Engineer: The target is a bacterial protein containing a 2Fe-2S ferredoxin-type domain, and the binder is a 73-residue minibinder.

Target sequence: MEWIKADTLTPVTLHVNGRQYRTAIEPRMLLSDFLRQECGLTGTHVGCEHGVCGACTVLVSGEAVRSCLMLAVSVTDAEITTIEGLAKHPDFPAVYQAFTENHALQCGFCTPGIVASAMAEVVGRKKKDKEIVDVLSGHLCRCTGYHGILSALRELT

Starting binder: SNAYHYRRIREFRNEIQDLLRVSVRYHKSPAYKRRVRRLYRRVERLLRRVASNPFMRFILEHQLKVLRELLAQ

A model of the two together, with the target as the first chain:
Amino acid sequence: MEWIKADTLTPVTLHVNGRQYRTAIEPRMLLSDFLRQECGLTGTHVGCEHGVCGACTVLVSGEAVRSCLMLAVSVTDAEITTIEGLAKHPDFPAVYQAFTENHALQCGFCTPGIVASAMAEVVGRKKKDKEIVDVLSGHLCRCTGYHGILSALRELT
Amino acid sequence: SNAYHYRRIREFRNEIQDLLRVSVRYHKSPAYKRRVRRLYRRVERLLRRVASNPFMRFILEHQLKVLRELLAQ
Repeated sequence: MEWIKADTLTPVTLHVNGRQYRTAIEPRMLLSDFLRQECGLTGTHVGCEHGVCGACTVLVSGEAVRSCLMLAVSVTDAEITTIEGLAKHPDFPAVYQAFTENHALQCGFCTPGIVASAMAEVVGRKKKDKEIVDVLSGHLCRCTGYHGILSALRELT
Repeated sequence: SNAYHYRRIREFRNEIQDLLRVSVRYHKSPAYKRRVRRLYRRVERLLRRVASNPFMRFILEHQLKVLRELLAQ
């Protein structure tokens, strides 16, 4: 168990946005820190490190998860997709257009996490309004963008 | 509420990080193994309470995975 050695750098391979990242890390490194520091993928935002704001949300094997609550060593067998990878997805232009037209991009800090949740749970999923509200409830946004974001999500479902 | 449960998950993450920090030195110790098993049961209990929430379930399942590896050492 290479990652079990305390204070020793452990070799890992993570799969992020279709690319393989091979490096050595401390076993306690968070996935959010790996993505930003080791991969240079700074579109993943860390707002609180408490798991409540949702800004760090990425996809891990298609599941929307808060990357600041995950250890990088625990997801070496998964495919990780960040906003940089989602931006290349065929559905992304529709998401971008819906957010723009509904003024949902006013809160840019929260946007990558919300887009990740939307693409995992909303786009093409035929969600009821209550289910859309439930997805958005995992994201703290202090601006007036919730109305715009909710409108955009309703168009995408 | 979700905020309460996410706070608990964060606390588990922190405890797992502490266990990883000292595992090389203490992993064979009965006291260390008891700490790992105690944390495992606390994580498992929360997982049963929030299993219908896919975001929390995914994180907690991966916390249990790490704890099982620590017990196997």

Where do they meet?

Analyst: Largely on target loops, with parts of strands and helices. Binder helix 1 lies against target P27, R28, L30, H50 and L69, while helix 3 covers target E63 to V65, M70 and S74. All structures and binding changes here are computed predictions, with nothing measured. Each mutant is compared with the baseline, the best design so far.

Engineer: If the R13I mutant were made, would it lose grip on the target?

Analyst: No, its predicted grip stays about the same, and the baseline stands. In helix 1, R13 rests against target L30 and L69 and hydrogen-bonds to the backbone of target E49 and C68. Isoleucine gives up those bonds but contacts target L69 and L71, while binder R10 takes over the bond to C68. These gains may offset the losses.

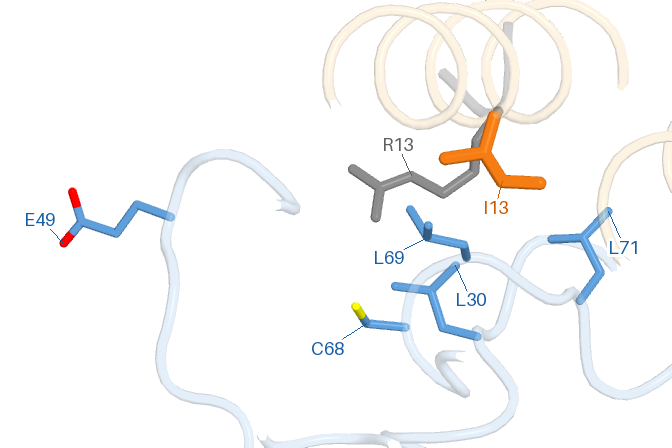
R13I beside target L30, E49, C68, L69 and L71, with the old side chain gray, the new one orange and target residues blue. The close-ups each come from a single predicted structure, whose polar contacts are dashed; the text follows the consensus of the predictions, so the two can differ.

Engineer: Does L20G enhance binding?

Analyst: No, it sharply reduces predicted binding. L20, in helix 1, nestles against target W3, P27 and R28, and with glycine the binder has no reliable placement. Losing the hydrophobic side chain is a likely cause, and glycine may also destabilize the helix.

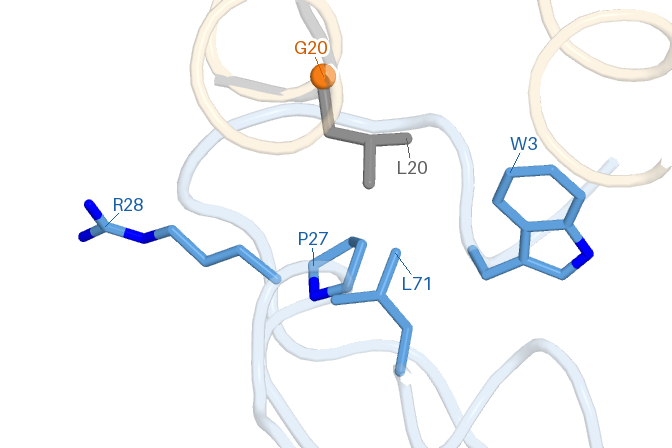
L20G laid onto the baseline pose, with target W3, P27, R28 and L71.

Engineer: Is Q17W predicted to be the better binder?

Analyst: No, it is predicted to be far worse. Q17, in helix 1, lies against target R28 and hydrogen-bonds to its backbone. The mutant's position is uncertain, but a bulky indole probably cannot reproduce the close fit of the amide.

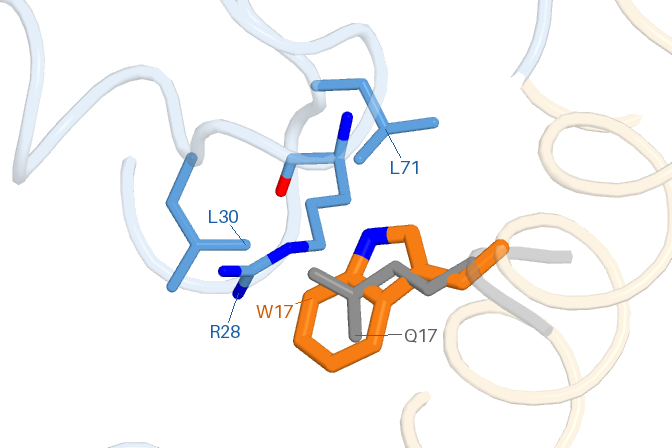
Q17W with target R28, L30 and L71.

Engineer: Is K65Q worse at binding than the baseline?

Analyst: Yes, it is expected to be much worse. From helix 3, K65 forms a salt bridge with target D77 and a hydrogen bond to the backbone of target S74. Glutamine is shorter and neutral, so losing the charge pair may be responsible, though there is no dependable mutant pose to confirm it.

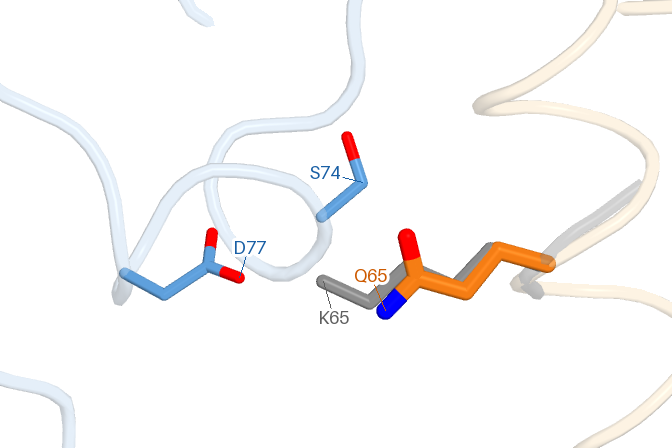
K65Q laid onto the baseline pose, with target S74 and D77.

Engineer: Compare Y6E with the baseline: which binds more tightly?

Analyst: The baseline does, by prediction. Y6, early in helix 1, contacts target G51, R66 and L69 and hydrogen-bonds to R66. Glutamate could in principle pair with that arginine, yet the mutant settles into no clear arrangement. The ring's broad packing surface seems more useful than a negative charge.

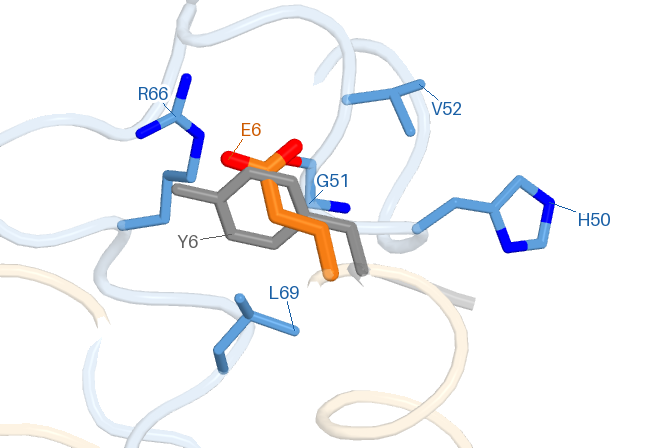
Y6E with target H50, G51, V52, R66 and L69.

Engineer: In the model, does P54R tighten or loosen the complex?

Analyst: It tightens the modelled complex greatly and becomes the baseline. P54, in helix 3, only grazes target E63, whereas arginine forms salt bridges with target E63 and E121. Matching these acidic residues probably explains the gain, and removing proline may also affect the helix.

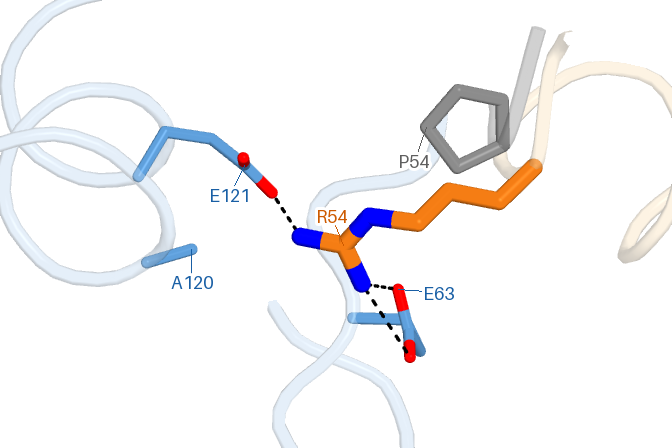
P54R with target E63, A120 and E121.

Engineer: Would H62R make this new baseline lose grip?

Analyst: No, the predicted grip is about the same, so histidine stays. Both side chains reach from helix 3 to target M70 and S74. Arginine adds a salt bridge with target D77, but binder K65 loses its bond to target S74, and binder V24 and F58 lose contact with target A6 and E63, respectively. The changes may cancel.

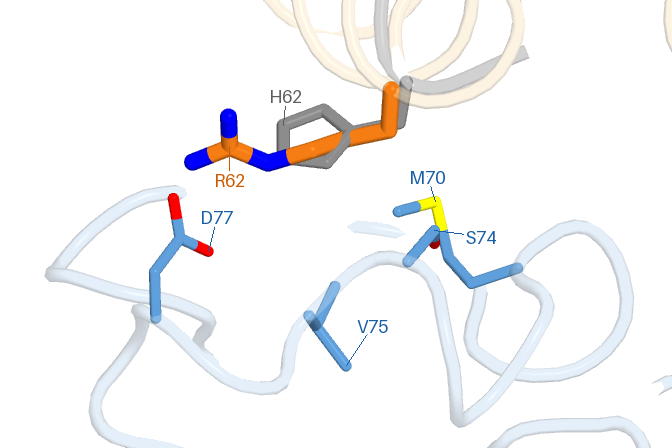
H62R with target M70, S74, V75 and D77.

Engineer: Does H62F enhance binding?

Analyst: No, computed binding falls steeply. Phenylalanine keeps the contacts with target M70 and S74 and adds V75, but binder F58 comes away from target M70, and binder V66 from target L71. Since long, flexible arginine is tolerated, the trouble may be a rigid, nonpolar ring that disturbs its neighbors' packing.

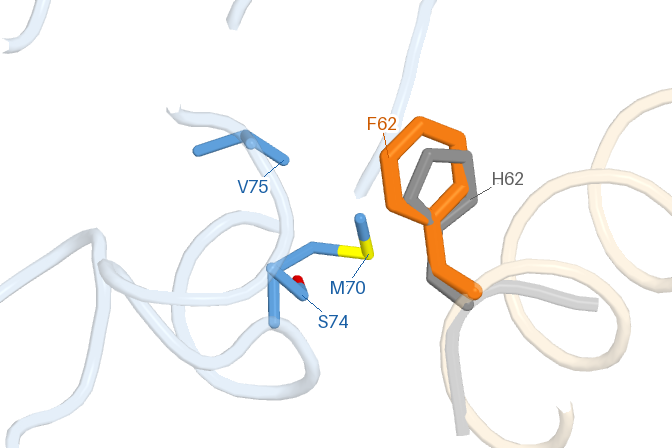
H62F with target M70, S74 and V75.

Engineer: Is I9S predicted to be the better binder?

Analyst: No, it is predicted to be worse. I9, in helix 1, sits against target L69, which serine hardly reaches. A small polar side chain presumably covers that leucine poorly.

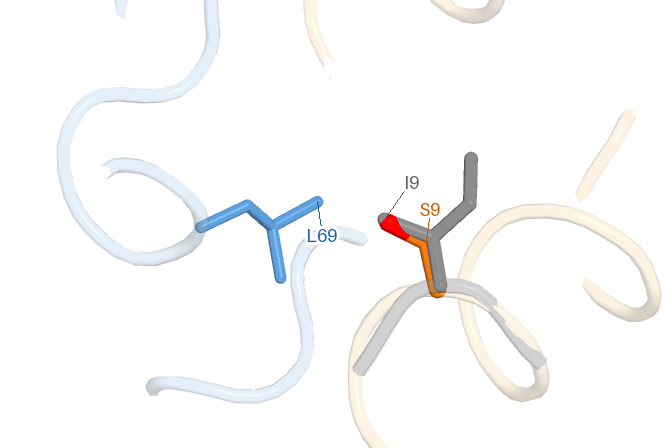
I9S with target L69.

Engineer: Does E69N bind worse than the baseline?

Analyst: No, the prediction is equivalent, and the replacement is not kept. In this baseline, E69 of helix 3 only brushes target I4. Asparagine makes fuller contact with it, and binder K65 gains contact with target M1, but these additions near the target's terminus apparently count for little.

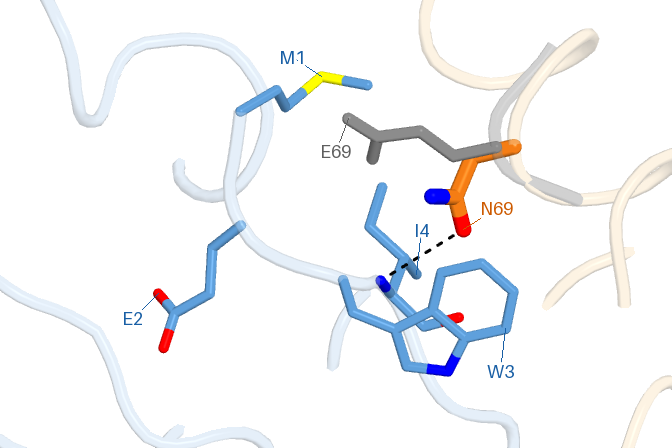
E69N with target M1, E2, W3 and I4.

Engineer: Between R13Q and the baseline, which binds more tightly?

Analyst: The baseline, by a wide predicted margin. Glutamine keeps contact with target L30 but loses target L69 and the backbone bonds to E49 and C68. Isoleucine also lacks those bonds, yet it keeps L69, adds L71 and has help from binder R10. Glutamine shows no such compensation, which may explain the difference.

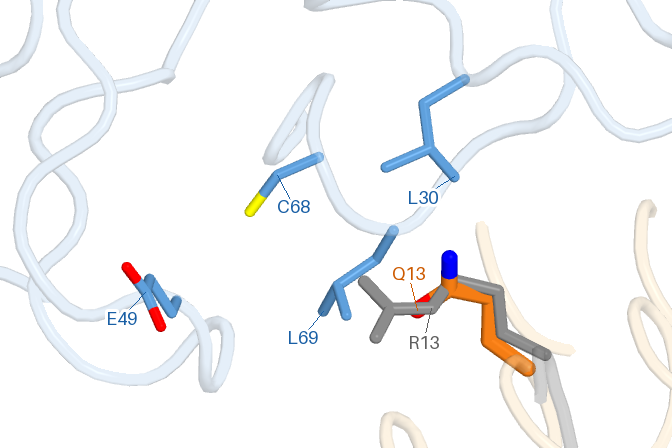
R13Q with target L30, E49, C68 and L69.

Engineer: Does R10S tighten or loosen the modelled complex?

Analyst: It tightens it in the model, so R10S joins P54R in the baseline. R10, in helix 1, touches and hydrogen-bonds to target H50. Serine keeps the contact without the bond, so the contacts alone do not explain the improvement.

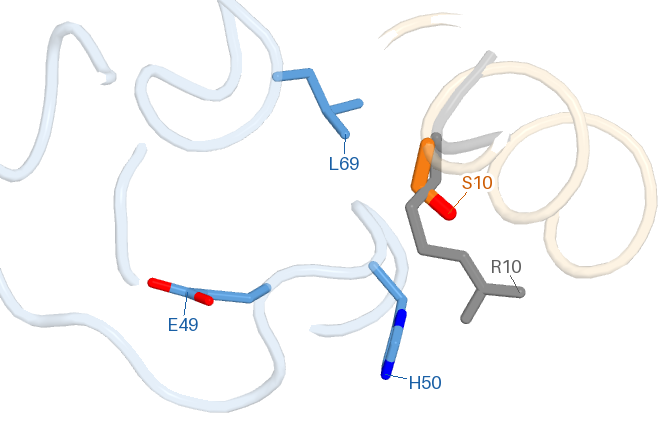
R10S with target E49, H50 and L69.

Engineer: Would the L20K mutant lose grip?

Analyst: Yes, its predicted grip loosens drastically. Leucine lies against target P27 and R28, while the lysine mutant cannot be placed with confidence. A positive charge near R28 may be unfavorable. Together with the glycine result, this suggests that the position needs nonpolar bulk.

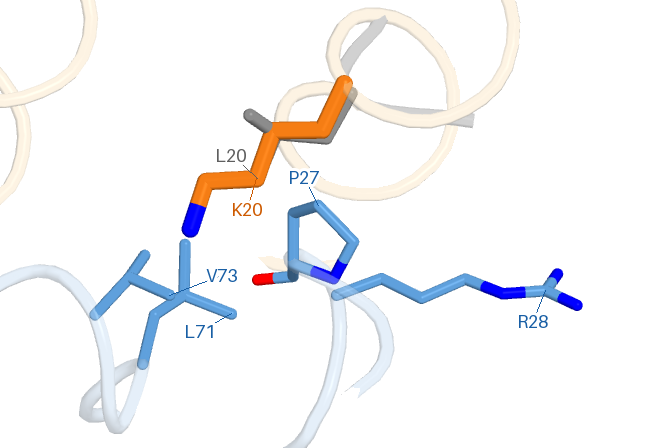
L20K laid onto the baseline pose, with target P27, R28, L71 and V73.

Engineer: Does F55S enhance binding?

Analyst: Yes, it enhances predicted binding and is carried forward. F55, in helix 3, leans on target E121, whereas serine hydrogen-bonds to the backbone of target A64. Binder I9 gains contact with target L69 and binder I59 with target V65, although binder R54 loses its bridge to E121. The smaller residue may let the helices seat more closely.

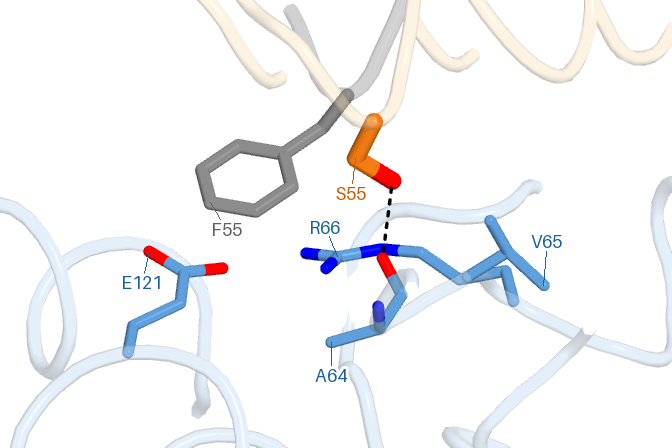
F55S with target A64, V65, R66 and E121.

Engineer: Is V24A predicted to be the better binder?

Analyst: No, it is predicted to be comparable, so valine stays. V24, in helix 1, touches target K5, and alanine touches both K5 and A6. The extra bulk of valine seems unnecessary against this loop.

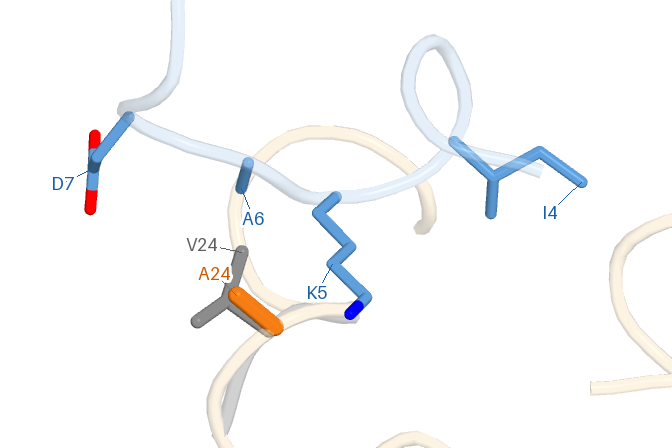
V24A with target I4, K5, A6 and D7.

Engineer: Is A3V worse at binding than the baseline?

Analyst: No, it is computed to be equivalent and is not adopted. At the start of helix 1, either residue only skims target V52, so the larger side chain adds no real packing.

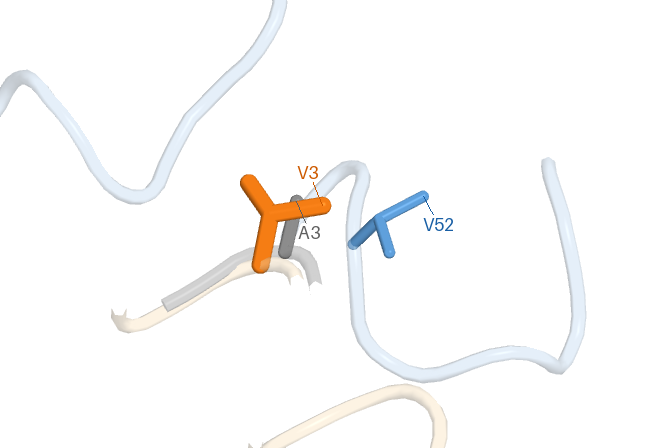
A3V with target V52.

Engineer: Compare L70R with the baseline: which holds the target more tightly?

Analyst: Neither; their predictions look equivalent, and leucine remains. Neither side chain makes a consistent target contact from this spot in helix 3. Elsewhere, binder R21 gains contact with target K5 and a backbone-to-backbone hydrogen bond with target A6, and binder V22 meets target W3, without evident benefit.

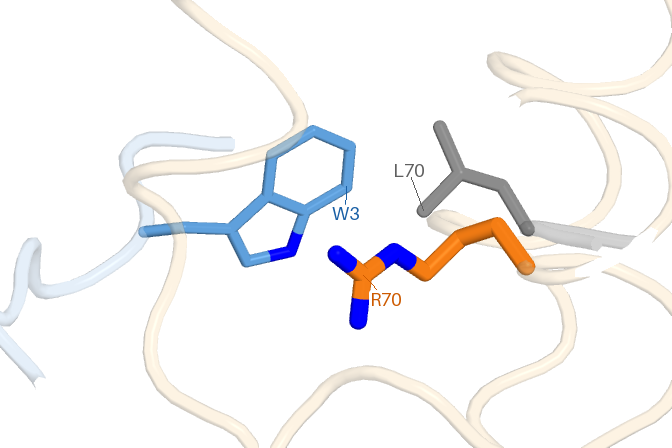
L70R with target W3.

Engineer: Does F58V tighten or loosen the complex?

Analyst: Neither; modelled binding is essentially unchanged, and the baseline stands. F58, in helix 3, spans target V60, E63, V65 and M70. Valine keeps only E63 and V65, while binder H62 gains contact with target V75, perhaps making up for the smaller footprint.

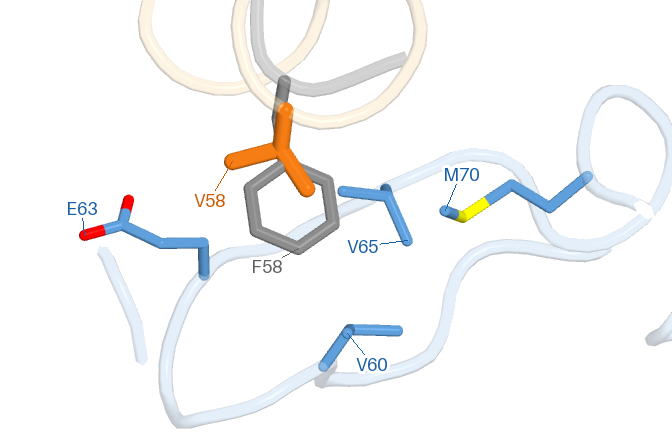
F58V with target V60, E63, V65 and M70.

Engineer: Would R21V loosen the binder's grip?

Analyst: No, the expected grip is about the same, so arginine stays. R21, in helix 1, lies against target R28, bringing like charges together. Valine removes that pairing and keeps the contact, which suggests that the repulsion costs little.

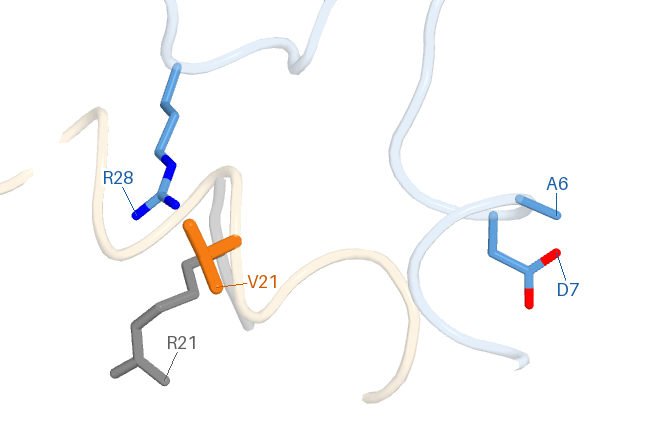
R21V with target A6, D7 and R28.

Engineer: Which design ranks best overall?

Analyst: The one carrying R10S, P54R and F55S. It is predicted to bind far better than the start, with a confidently modelled interface.

Its sequence is: SNAYHYRRISEFRNEIQDLLRVSVRYHKSPAYKRRVRRLYRRVERLLRRVASNRSMRFILEHQLKVLRELLAQ

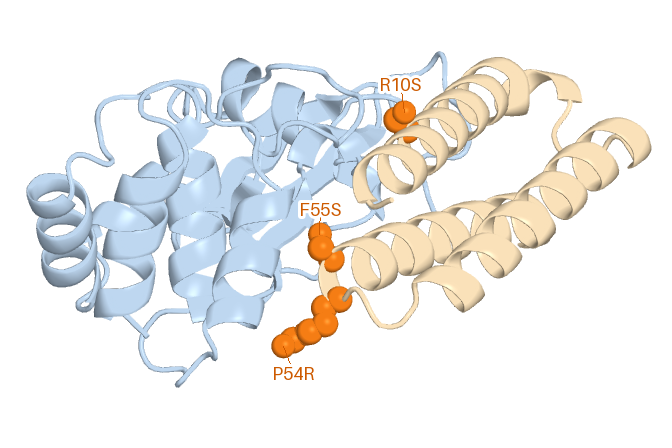
The whole final complex, with the target pale blue, the binder pale orange and the side chains that differ from the start as orange spheres.

Engineer: What does this target want from a binder?

Analyst: On helix 1, the predictions favor an aromatic Y6 and a hydrophobic I9 over target L69, and a nonpolar L20 against target P27 and R28. They favor Q17 bonding to the backbone of target R28. Position 13 does well with arginine, which combines packing with backbone bonds. Isoleucine matches it with binder R10 present, but that may not carry over to the preferred S10.

On helix 3, they favor positive charges facing the target's acids, with R54 at target E63 and K65 at target D77. They also favor a small, polar S55 at the backbone of target A64, and histidine or arginine at position 62 against target M70 and S74. Binder positions 3, 21, 24, 58, 69 and 70 each tolerate the replacement tried, without gain.

The predictions argue against glycine or lysine at binder position 20, tryptophan at 17, phenylalanine at 62, glutamine at 13 or 65, and trading the packing at 6 or 9 for a smaller polar side chain.